# Fitting an antibody Fv to an SRPBCC family protein

The surface this antibody covers is a methionine-rich helix, together with a neighboring strand and loops, on an SRPBCC family protein from Bacteroidota. All structures and outcomes here come from computer predictions of the interface, and none is measured.

Target sequence: MIIKSNYKKTPYSEIELFNICKDLNNAIKYLPSEVENINTDSDNLSFTVKGMGNIALRISNRVENNLVQMVPEGKTPFPFTLNIHIRPDGNTSECQFEIDANLNPLMQMMASRPLQNLVNMMAEKISEKKD

Starting antibody: VH: QVQLQESGPGLVKPSETLSLTCTVSGYSIISGINANWIRQPFGKGLEWMGYINYDENRYFNPSLKNRVTISRDTSKNQFSLKLSSVTAADTAVYYCARVLFIGWMSYWGQGTTVTVSS VL: DIQMTQSPSSLSASVGDRVTITCRASQDIDNGLNWYQQKPGKAPKLLIYYADFLESGVPSRFSGSGSGTDYTFTISSLQPEDIATYFCQQGYSLQATFGGGTKLEIK

Here is the predicted structure of the unmutated complex.
Amino acid sequence: MIIKSNYKKTPYSEIELFNICKDLNNAIKYLPSEVENINTDSDNLSFTVKGMGNIALRISNRVENNLVQMVPEGKTPFPFTLNIHIRPDGNTSECQFEIDANLNPLMQMMASRPLQNLVNMMAEKISEKKD
Amino acid sequence: QVQLQESGPGLVKPSETLSLTCTVSGYSIISGINANWIRQPFGKGLEWMGYINYDENRYFNPSLKNRVTISRDTSKNQFSLKLSSVTAADTAVYYCARVLFIGWMSYWGQGTTVTVSS
Amino acid sequence: DIQMTQSPSSLSASVGDRVTITCRASQDIDNGLNWYQQKPGKAPKLLIYYADFLESGVPSRFSGSGSGTDYTFTISSLQPEDIATYFCQQGYSLQATFGGGTKLEIK
Repeated sequence: MIIKSNYKKTPYSEIELFNICKDLNNAIKYLPSEVENINTDSDNLSFTVKGMGNIALRISNRVENNLVQMVPEGKTPFPFTLNIHIRPDGNTSECQFEIDANLNPLMQMMASRPLQNLVNMMAEKISEKKD
Repeated sequence: QVQLQESGPGLVKPSETLSLTCTVSGYSIISGINANWIRQPFGKGLEWMGYINYDENRYFNPSLKNRVTISRDTSKNQFSLKLSSVTAADTAVYYCARVLFIGWMSYWGQGTTVTVSS
Repeated sequence: DIQMTQSPSSLSASVGDRVTITCRASQDIDNGLNWYQQKPGKAPKLLIYYADFLESGVPSRFSGSGSGTDYTFTISSLQPEDIATYFCQQGYSLQATFGGGTKLEIK
């Protein structure tokens, strides 16, 4: 099951946005404000989502100015990838968050709205002007 | 913390409709609210009655079909169960339980006992 | 629908014993198997989800294992507070189904 945000216009060039996203210490720029217990380094991110528990991710792939891909760190109930897609838009860029998950029938029914809301929130957060 | 609480009449007469409400509190981050209704006759196992998704898609136990109605009121964070044409066999503890995003029935109400008797 | 066969239906053991409970599904449920503890007069409490993940706050003496159709729940060293009925539940299909339960007592 693939769940995507719309492409959202950002205040950054594709180069700037990629440099932000490729370093997971910058994940606060797109994590929903409701997450807790955030821990990061350049390649790793962990946090807690109320109602979903602890999530730990590592970067599995970087494509210059185009893609940052993350996978779960350690044991997970289902395999998934989190993709940050970046494309140029004149002097700025557009960003799309994508979750690609291998879910059983019950998980697909239960999780599709929460996952859609999550990717939409992350895309919205990164599109905001930040200090 | 997420909390669920069942409420409704503890006594229902045969042939009438059992009506219960589950109130959810402590949940706010992702607007999807879903619930299962499960019942347990005294000293017996658990029977799943039905499920409602945040998109208002409903699924029911075939053994209870045509008698079960499940609905929700998102403005009150509430789910409702109606079971029509009740008999003494419907006497049980009734639970609502919420499924987490990747978990299963992690949040259960305390249960409410419904007795079907004249 | 998916039938869950849980055994034994009752079990007596001494404090400190290793306790094992099994569930078999009528079809492959791809680790979509959960374990619940229910103490008398209380709602069920989730202990193990997705075959072998321990729910937050659950003691490490509880564990789950298995795959496909065959799943096992283990208490490594039985404690007095573990007196309860234990249920498995498949969360693979839309229609949740529960095992018949195992009533655990202390000798």

Numbering runs sequentially along each chain and follows no antibody scheme. Antibody residues are marked heavy or light, and unmarked residues are the target's. At the start, the heavy chain meets the helix around Met109, Met110 and Pro114, while the light chain covers Asn104 through Met107 and the loop from Lys75 to Pro77. Each trial modifies the incumbent, the best design so far, and is compared with it.

1. Is light Gly91 to Ala worth making, where the CDR-L3 glycine only grazes Asn104 and Leu106? Probably, yes: a gain in binding is predicted, and this becomes the incumbent. The alanine's backbone hydrogen-bonds to Asn104, although heavy Asp55 loses its salt bridge with Arg113. Replacing flexible glycine may steady the loop in a shape that suits the new bond.

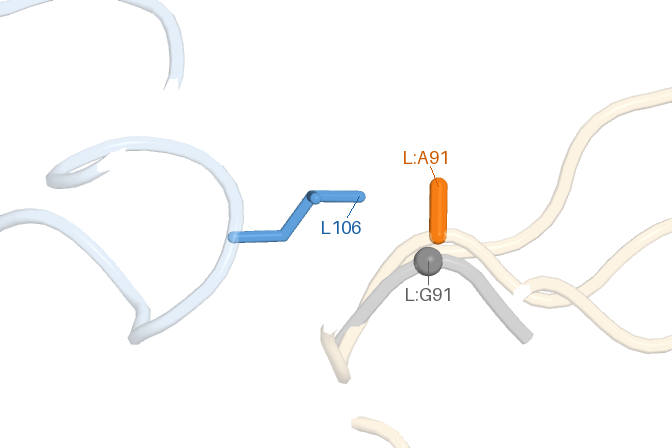
Light Gly91 to Ala is shown beside Leu106, with the old residue gray, the new one orange and the target blue. Dashes in these pictures mark polar contacts in a single prediction; the text counts only contacts that most of the models share.

2. Heavy Tyr59, in CDR-H2, rests against Met109, so would changing it to Phe help or hurt? Neither, really: predicted binding is about the same, and the incumbent stays. Phenylalanine keeps the contact, which suggests that the hydroxyl adds little.

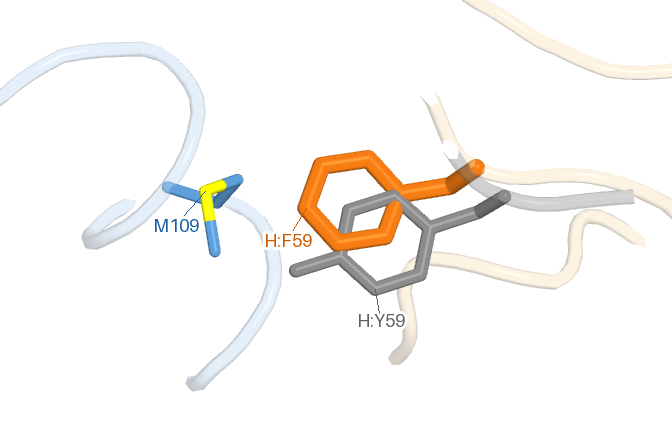
Heavy Tyr59 to Phe is shown beside Met109.

3. What happens with light Tyr92 to Ser, given that this CDR-L3 tyrosine lies against Asn104 and Pro105 and shares a backbone hydrogen bond with Leu106? Predicted binding drops sharply, and the mutation is discarded. The antibody cannot be placed on the target reliably, so there are no new contacts to read. The large ring may be needed to seat this loop at the start of the helix.

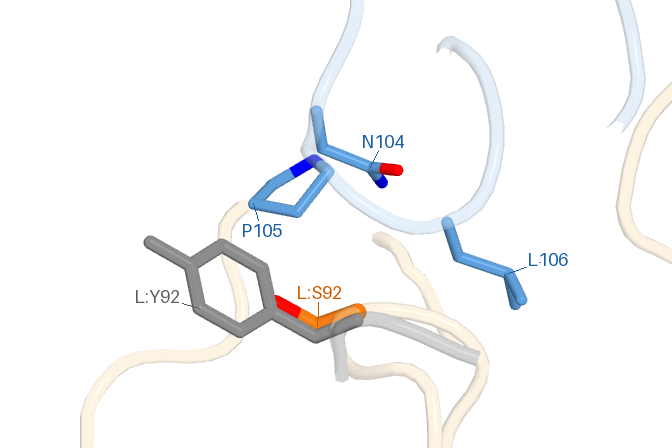
Light Tyr92 to Ser is shown with Asn104, Pro105 and Leu106.

4. Is it worth combining heavy Tyr59 to Phe, heavy Leu100 to Glu in CDR-H3 and light Ala96 to Leu in CDR-L3? The tyrosine touches Met109, while the other two have no steady contact. Probably, yes: binding is predicted to improve, and all three enter the incumbent. Heavy Phe59 stays on Met109, heavy Glu100 brushes Gly51 and Met110, light Leu96 reaches Leu106, and the heavy Asp55 salt bridge returns. Fuller coverage of the helix may help, but no single mutation can take the credit.

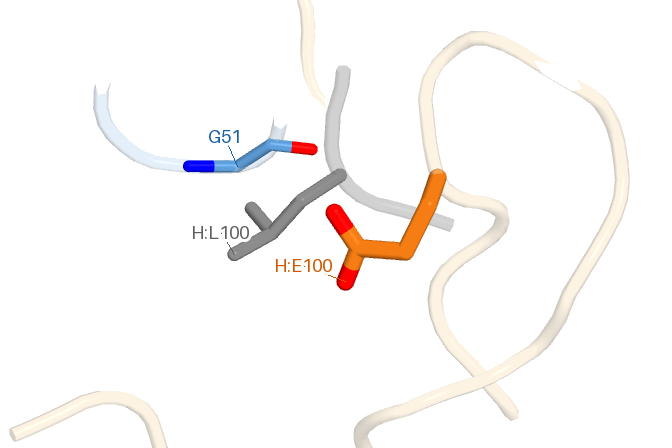
Heavy Leu100 to Glu is shown near Gly51, with the old binder laid onto the new pose.

5. Would heavy Val99 to Tyr with heavy Glu100 to Tyr help or hurt, where the CDR-H3 valine contacts Met110 and the glutamate skims Gly51 and Met110? Neither, by prediction, so the incumbent stands. Heavy Tyr99 touches Leu106 and Met110, while heavy Tyr100 lies on Lys50 and Gly51 and hydrogen-bonds to the Lys50 backbone. The added contacts bring no evident gain, perhaps because fitting the bulky rings has its own cost.

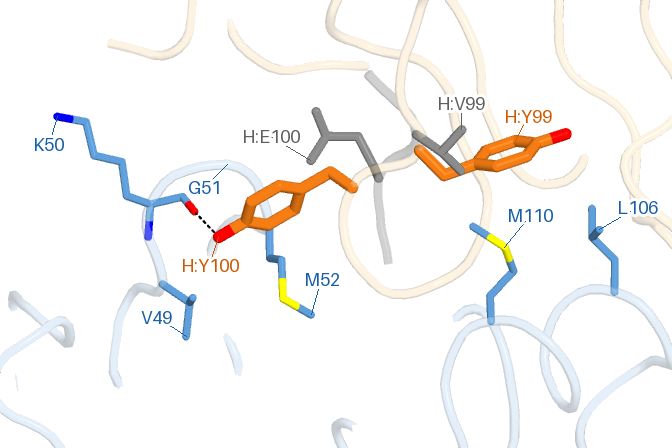
Heavy Val99 to Tyr and Glu100 to Tyr are shown with the target's Lys50, Gly51, Leu106 and Met110.

6. What happens with light Ala91 to His plus light Tyr92 to Phe, when the old pair hydrogen-bonds to Asn104 and Leu106 and the ring covers Asn104 and Pro105? Binding is predicted to decrease, and neither is kept. Both new residues merely graze Leu106, and light Tyr50 loses contact with Met107. A loosened hold on the start of the helix is the likely cause, though either mutation could be responsible.

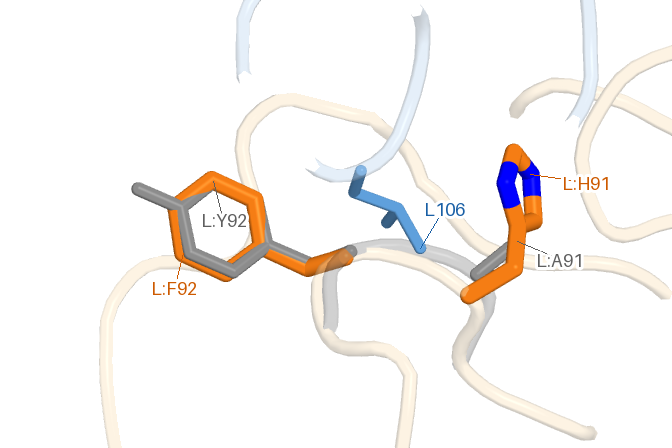
Light Ala91 to His and light Tyr92 to Phe are shown near Leu106, with the old binder laid onto the new pose.

7. Are heavy Tyr51 to Asp, heavy Ile102 to Leu and light Tyr92 to Ile worth making together? Heavy Tyr51 (CDR-H2) touches Met110, heavy Ile102 (CDR-H3) meets Pro77, Phe78 and Met107, and light Tyr92 holds Asn104 through Leu106. Probably not: predicted binding falls steeply, and the incumbent stays. Heavy Leu102 keeps the same partners, but heavy Asp51 makes no steady contact, light Ile92 retains only Asn104, and light Ala91 loses its hydrogen bond. Removing the tyrosines plausibly does the damage, though the effects cannot be separated.

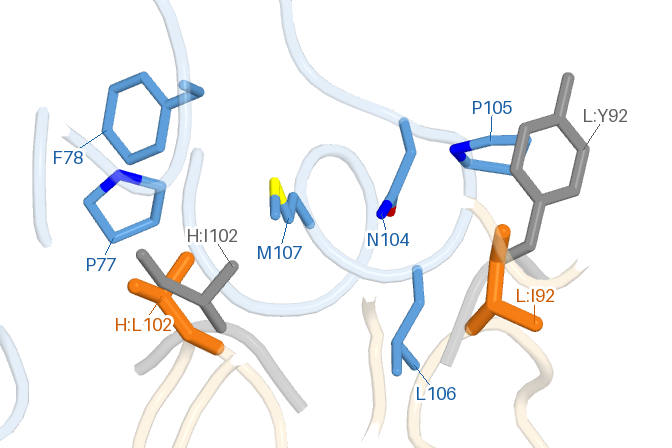
Heavy Ile102 to Leu and light Tyr92 to Ile are shown with Pro77, Phe78 and Asn104 through Met107.

8. Would light Ala91 to Ser help or hurt, given the alanine's backbone bond to Asn104? Neither, really: no change in binding is expected, and alanine stays. Serine makes the same bond, as suits an interaction that does not use the side chain.

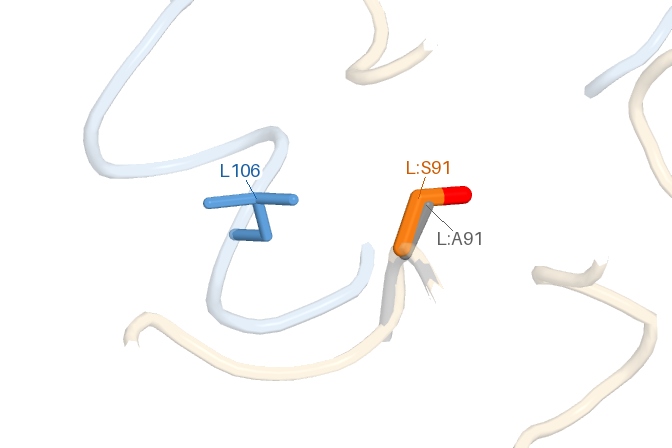
Light Ala91 to Ser is shown beside Leu106.

9. What happens with light Ala91 to Ile, a bulkier replacement for the residue bonded to Asn104? Predicted binding stays put, as does the incumbent. Isoleucine keeps the bond and adds contact with Leu106, while heavy Phe101 loses contact with Ala111. Backbone shape seems to matter more here than side-chain size.

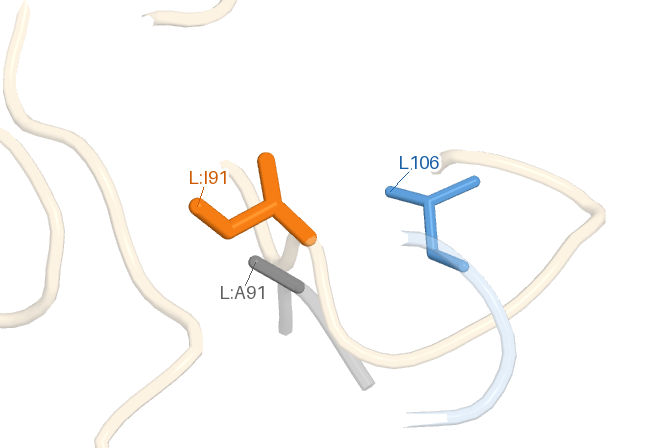
Light Ala91 to Ile is shown beside Leu106.

10. Is light Leu96 to Glu worth making, where the leucine sits against Leu106? Not for binding: no change is expected, and leucine is retained. Glutamate also touches Leu106, although light Leu94 no longer does. Its methylene groups may supply enough nonpolar surface to stand in for leucine.

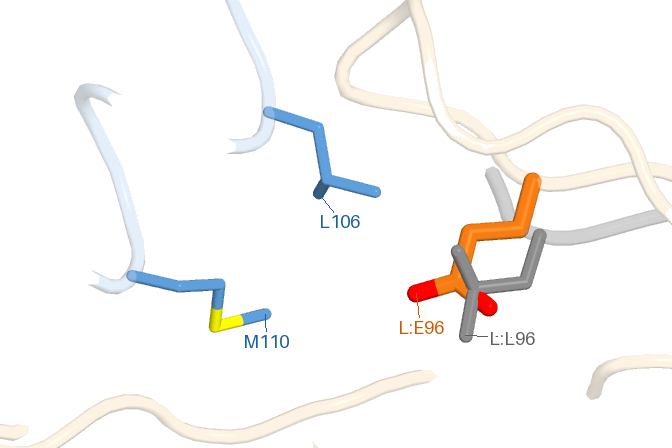
Light Leu96 to Glu is shown with Leu106 and Met110.

11. Would heavy Ile102 to Phe, light Ala91 to Met and light Ser93 to Val together help or hurt? The isoleucine contacts Pro77, Phe78 and Met107, the alanine bonds to Asn104, and the CDR-L3 serine brushes Pro105 and Leu106. Neither, really: computed binding is similar, and none is carried forward. The pose shifts, and heavy Phe102 trades Pro77 for Met52 and Ala111. Light Met91 keeps the bond and reaches Met107, while light Val93 settles on Pro105. These contacts do not explain the lack of a gain.

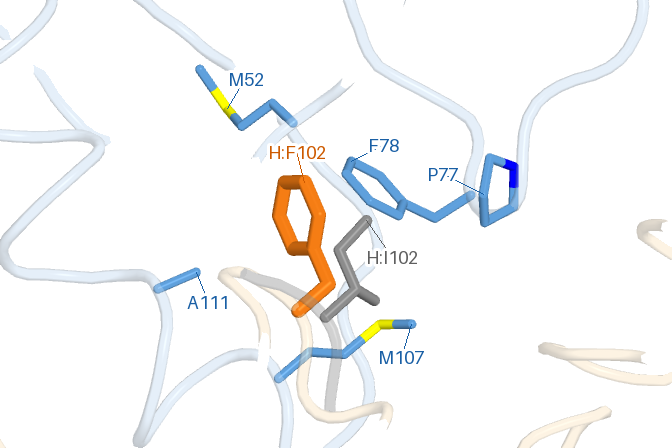
Heavy Ile102 to Phe is shown among Met52, Pro77, Phe78, Met107 and Ala111.

12. What happens with heavy Tyr54 to Trp plus heavy Ile102 to Trp? The CDR-H2 tyrosine lies on Arg113 and Pro114, and the isoleucine on Pro77, Phe78 and Met107. Predicted binding increases greatly, and both join the incumbent. In a shifted pose, heavy Trp102 nestles among Met52, Phe78, Met107, Ala111 and Leu115 and hydrogen-bonds to the Met52 backbone. Heavy Trp54 bonds to the backbones of Met109 and Met110, and rests on Arg113, bonding to it through its own backbone. Heavy Ile33 reaches Lys50 and Gly51, heavy Asn53 bonds to the Met109 backbone, and the heavy Asp55 salt bridge is lost. Tryptophan's broad ring and NH donor probably suit this mix of greasy side chains and accessible backbone, though this trial cannot divide the credit.

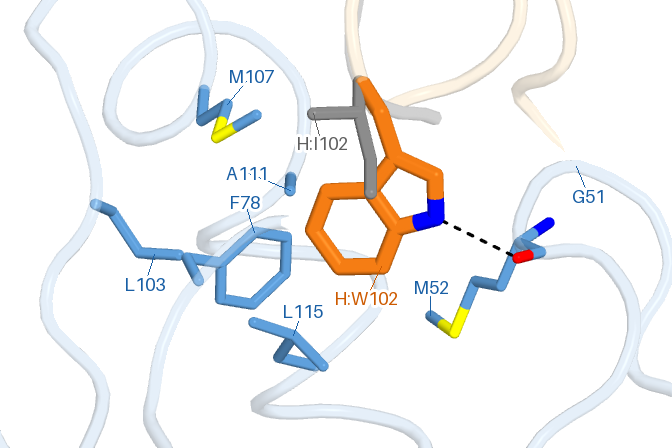
Heavy Ile102 to Trp is shown among Met52, Phe78, Met107, Ala111 and Leu115.

13. Is heavy Phe59 to His worth making, where the phenyl ring leans on Met109? Probably not: binding is predicted to fall, and phenylalanine stays. Histidine still touches Met109, so the contacts alone give no explanation. Since tyrosine and phenylalanine perform alike, the methionine may prefer their larger, less polar rings.

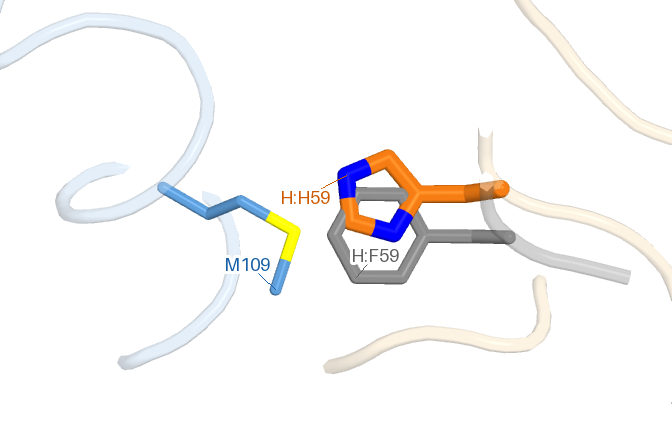
Heavy Phe59 to His is shown beside Met109.

14. Would heavy Trp102 to Ile help or hurt, when the tryptophan bonds to the Met52 backbone and contacts Met52, Phe78, Met107, Ala111 and Leu115? It is predicted to hurt a great deal, so tryptophan stays. Isoleucine returns to Pro77, Phe78 and Met107, heavy Ile33 leaves Lys50 and Gly51, and heavy Trp54 loses its bond to Met109. Heavy Phe101 picks up Phe78 and Leu115, evidently without making up the loss. This reversal isolates heavy Trp102 as a major contributor when heavy Trp54 is present, probably because it anchors the shifted pose.

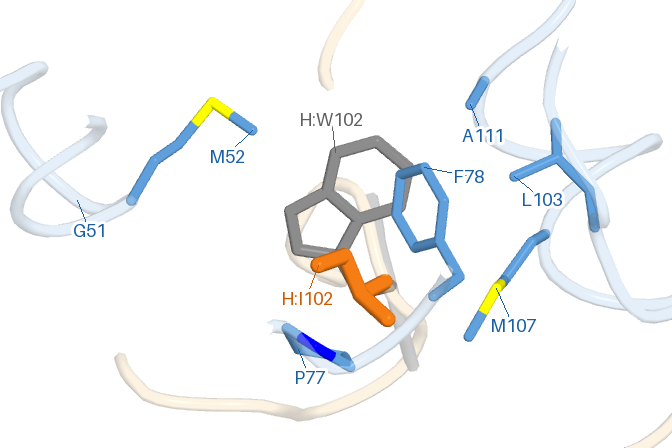
Heavy Trp102 to Ile is shown among Met52, Pro77, Phe78, Met107 and Ala111.

The best design overall comes from trial 12 and is predicted to bind far better than the start, with a confidently modelled interface. It carries heavy Tyr54 to Trp, Tyr59 to Phe, Leu100 to Glu and Ile102 to Trp, along with light Gly91 to Ala and Ala96 to Leu.

Final antibody: VH: QVQLQESGPGLVKPSETLSLTCTVSGYSIISGINANWIRQPFGKGLEWMGYINWDENRFFNPSLKNRVTISRDTSKNQFSLKLSSVTAADTAVYYCARVEFWGWMSYWGQGTTVTVSS VL: DIQMTQSPSSLSASVGDRVTITCRASQDIDNGLNWYQQKPGKAPKLLIYYADFLESGVPSRFSGSGSGTDYTFTISSLQPEDIATYFCQQAYSLQLTFGGGTKLEIK

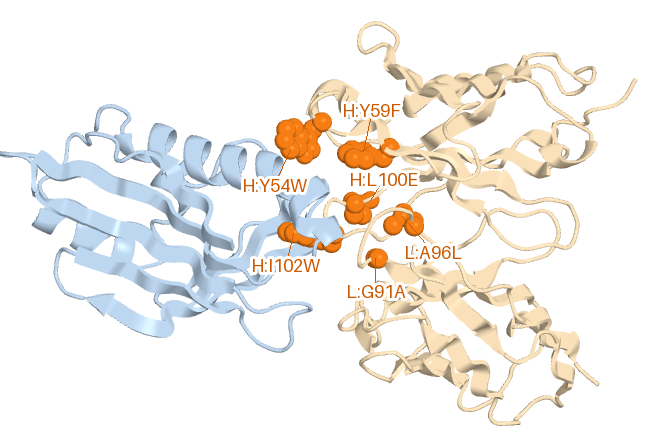
The whole final complex is shown with the target pale blue, the binder pale orange and the side chains that differ from the start as orange spheres.

Against this target, the predictions favor tryptophan at heavy 102, where it can fill the hydrophobic patch between Met52, Phe78 and the helix while bonding to backbone. They also favor tyrosine at light 92, against Asn104 and Pro105. Next to it, light 91 does best with its backbone bonded to Asn104, which alanine, serine and isoleucine manage about equally. Along Met109 through Arg113, the favored design presents aromatic rings: phenylalanine or tyrosine at heavy 59, plus heavy Tyr51 and heavy Trp54, whose individual contributions are untested. Light 96 accepts leucine or glutamate, and paired tyrosines at heavy 99 and 100 offer no advantage.

The predictions argue against isoleucine at heavy 102, histidine at heavy 59, glycine at light 91 and serine at light 92. Every combination tried that removes light Tyr92 also fares worse, so that ring is best left in place.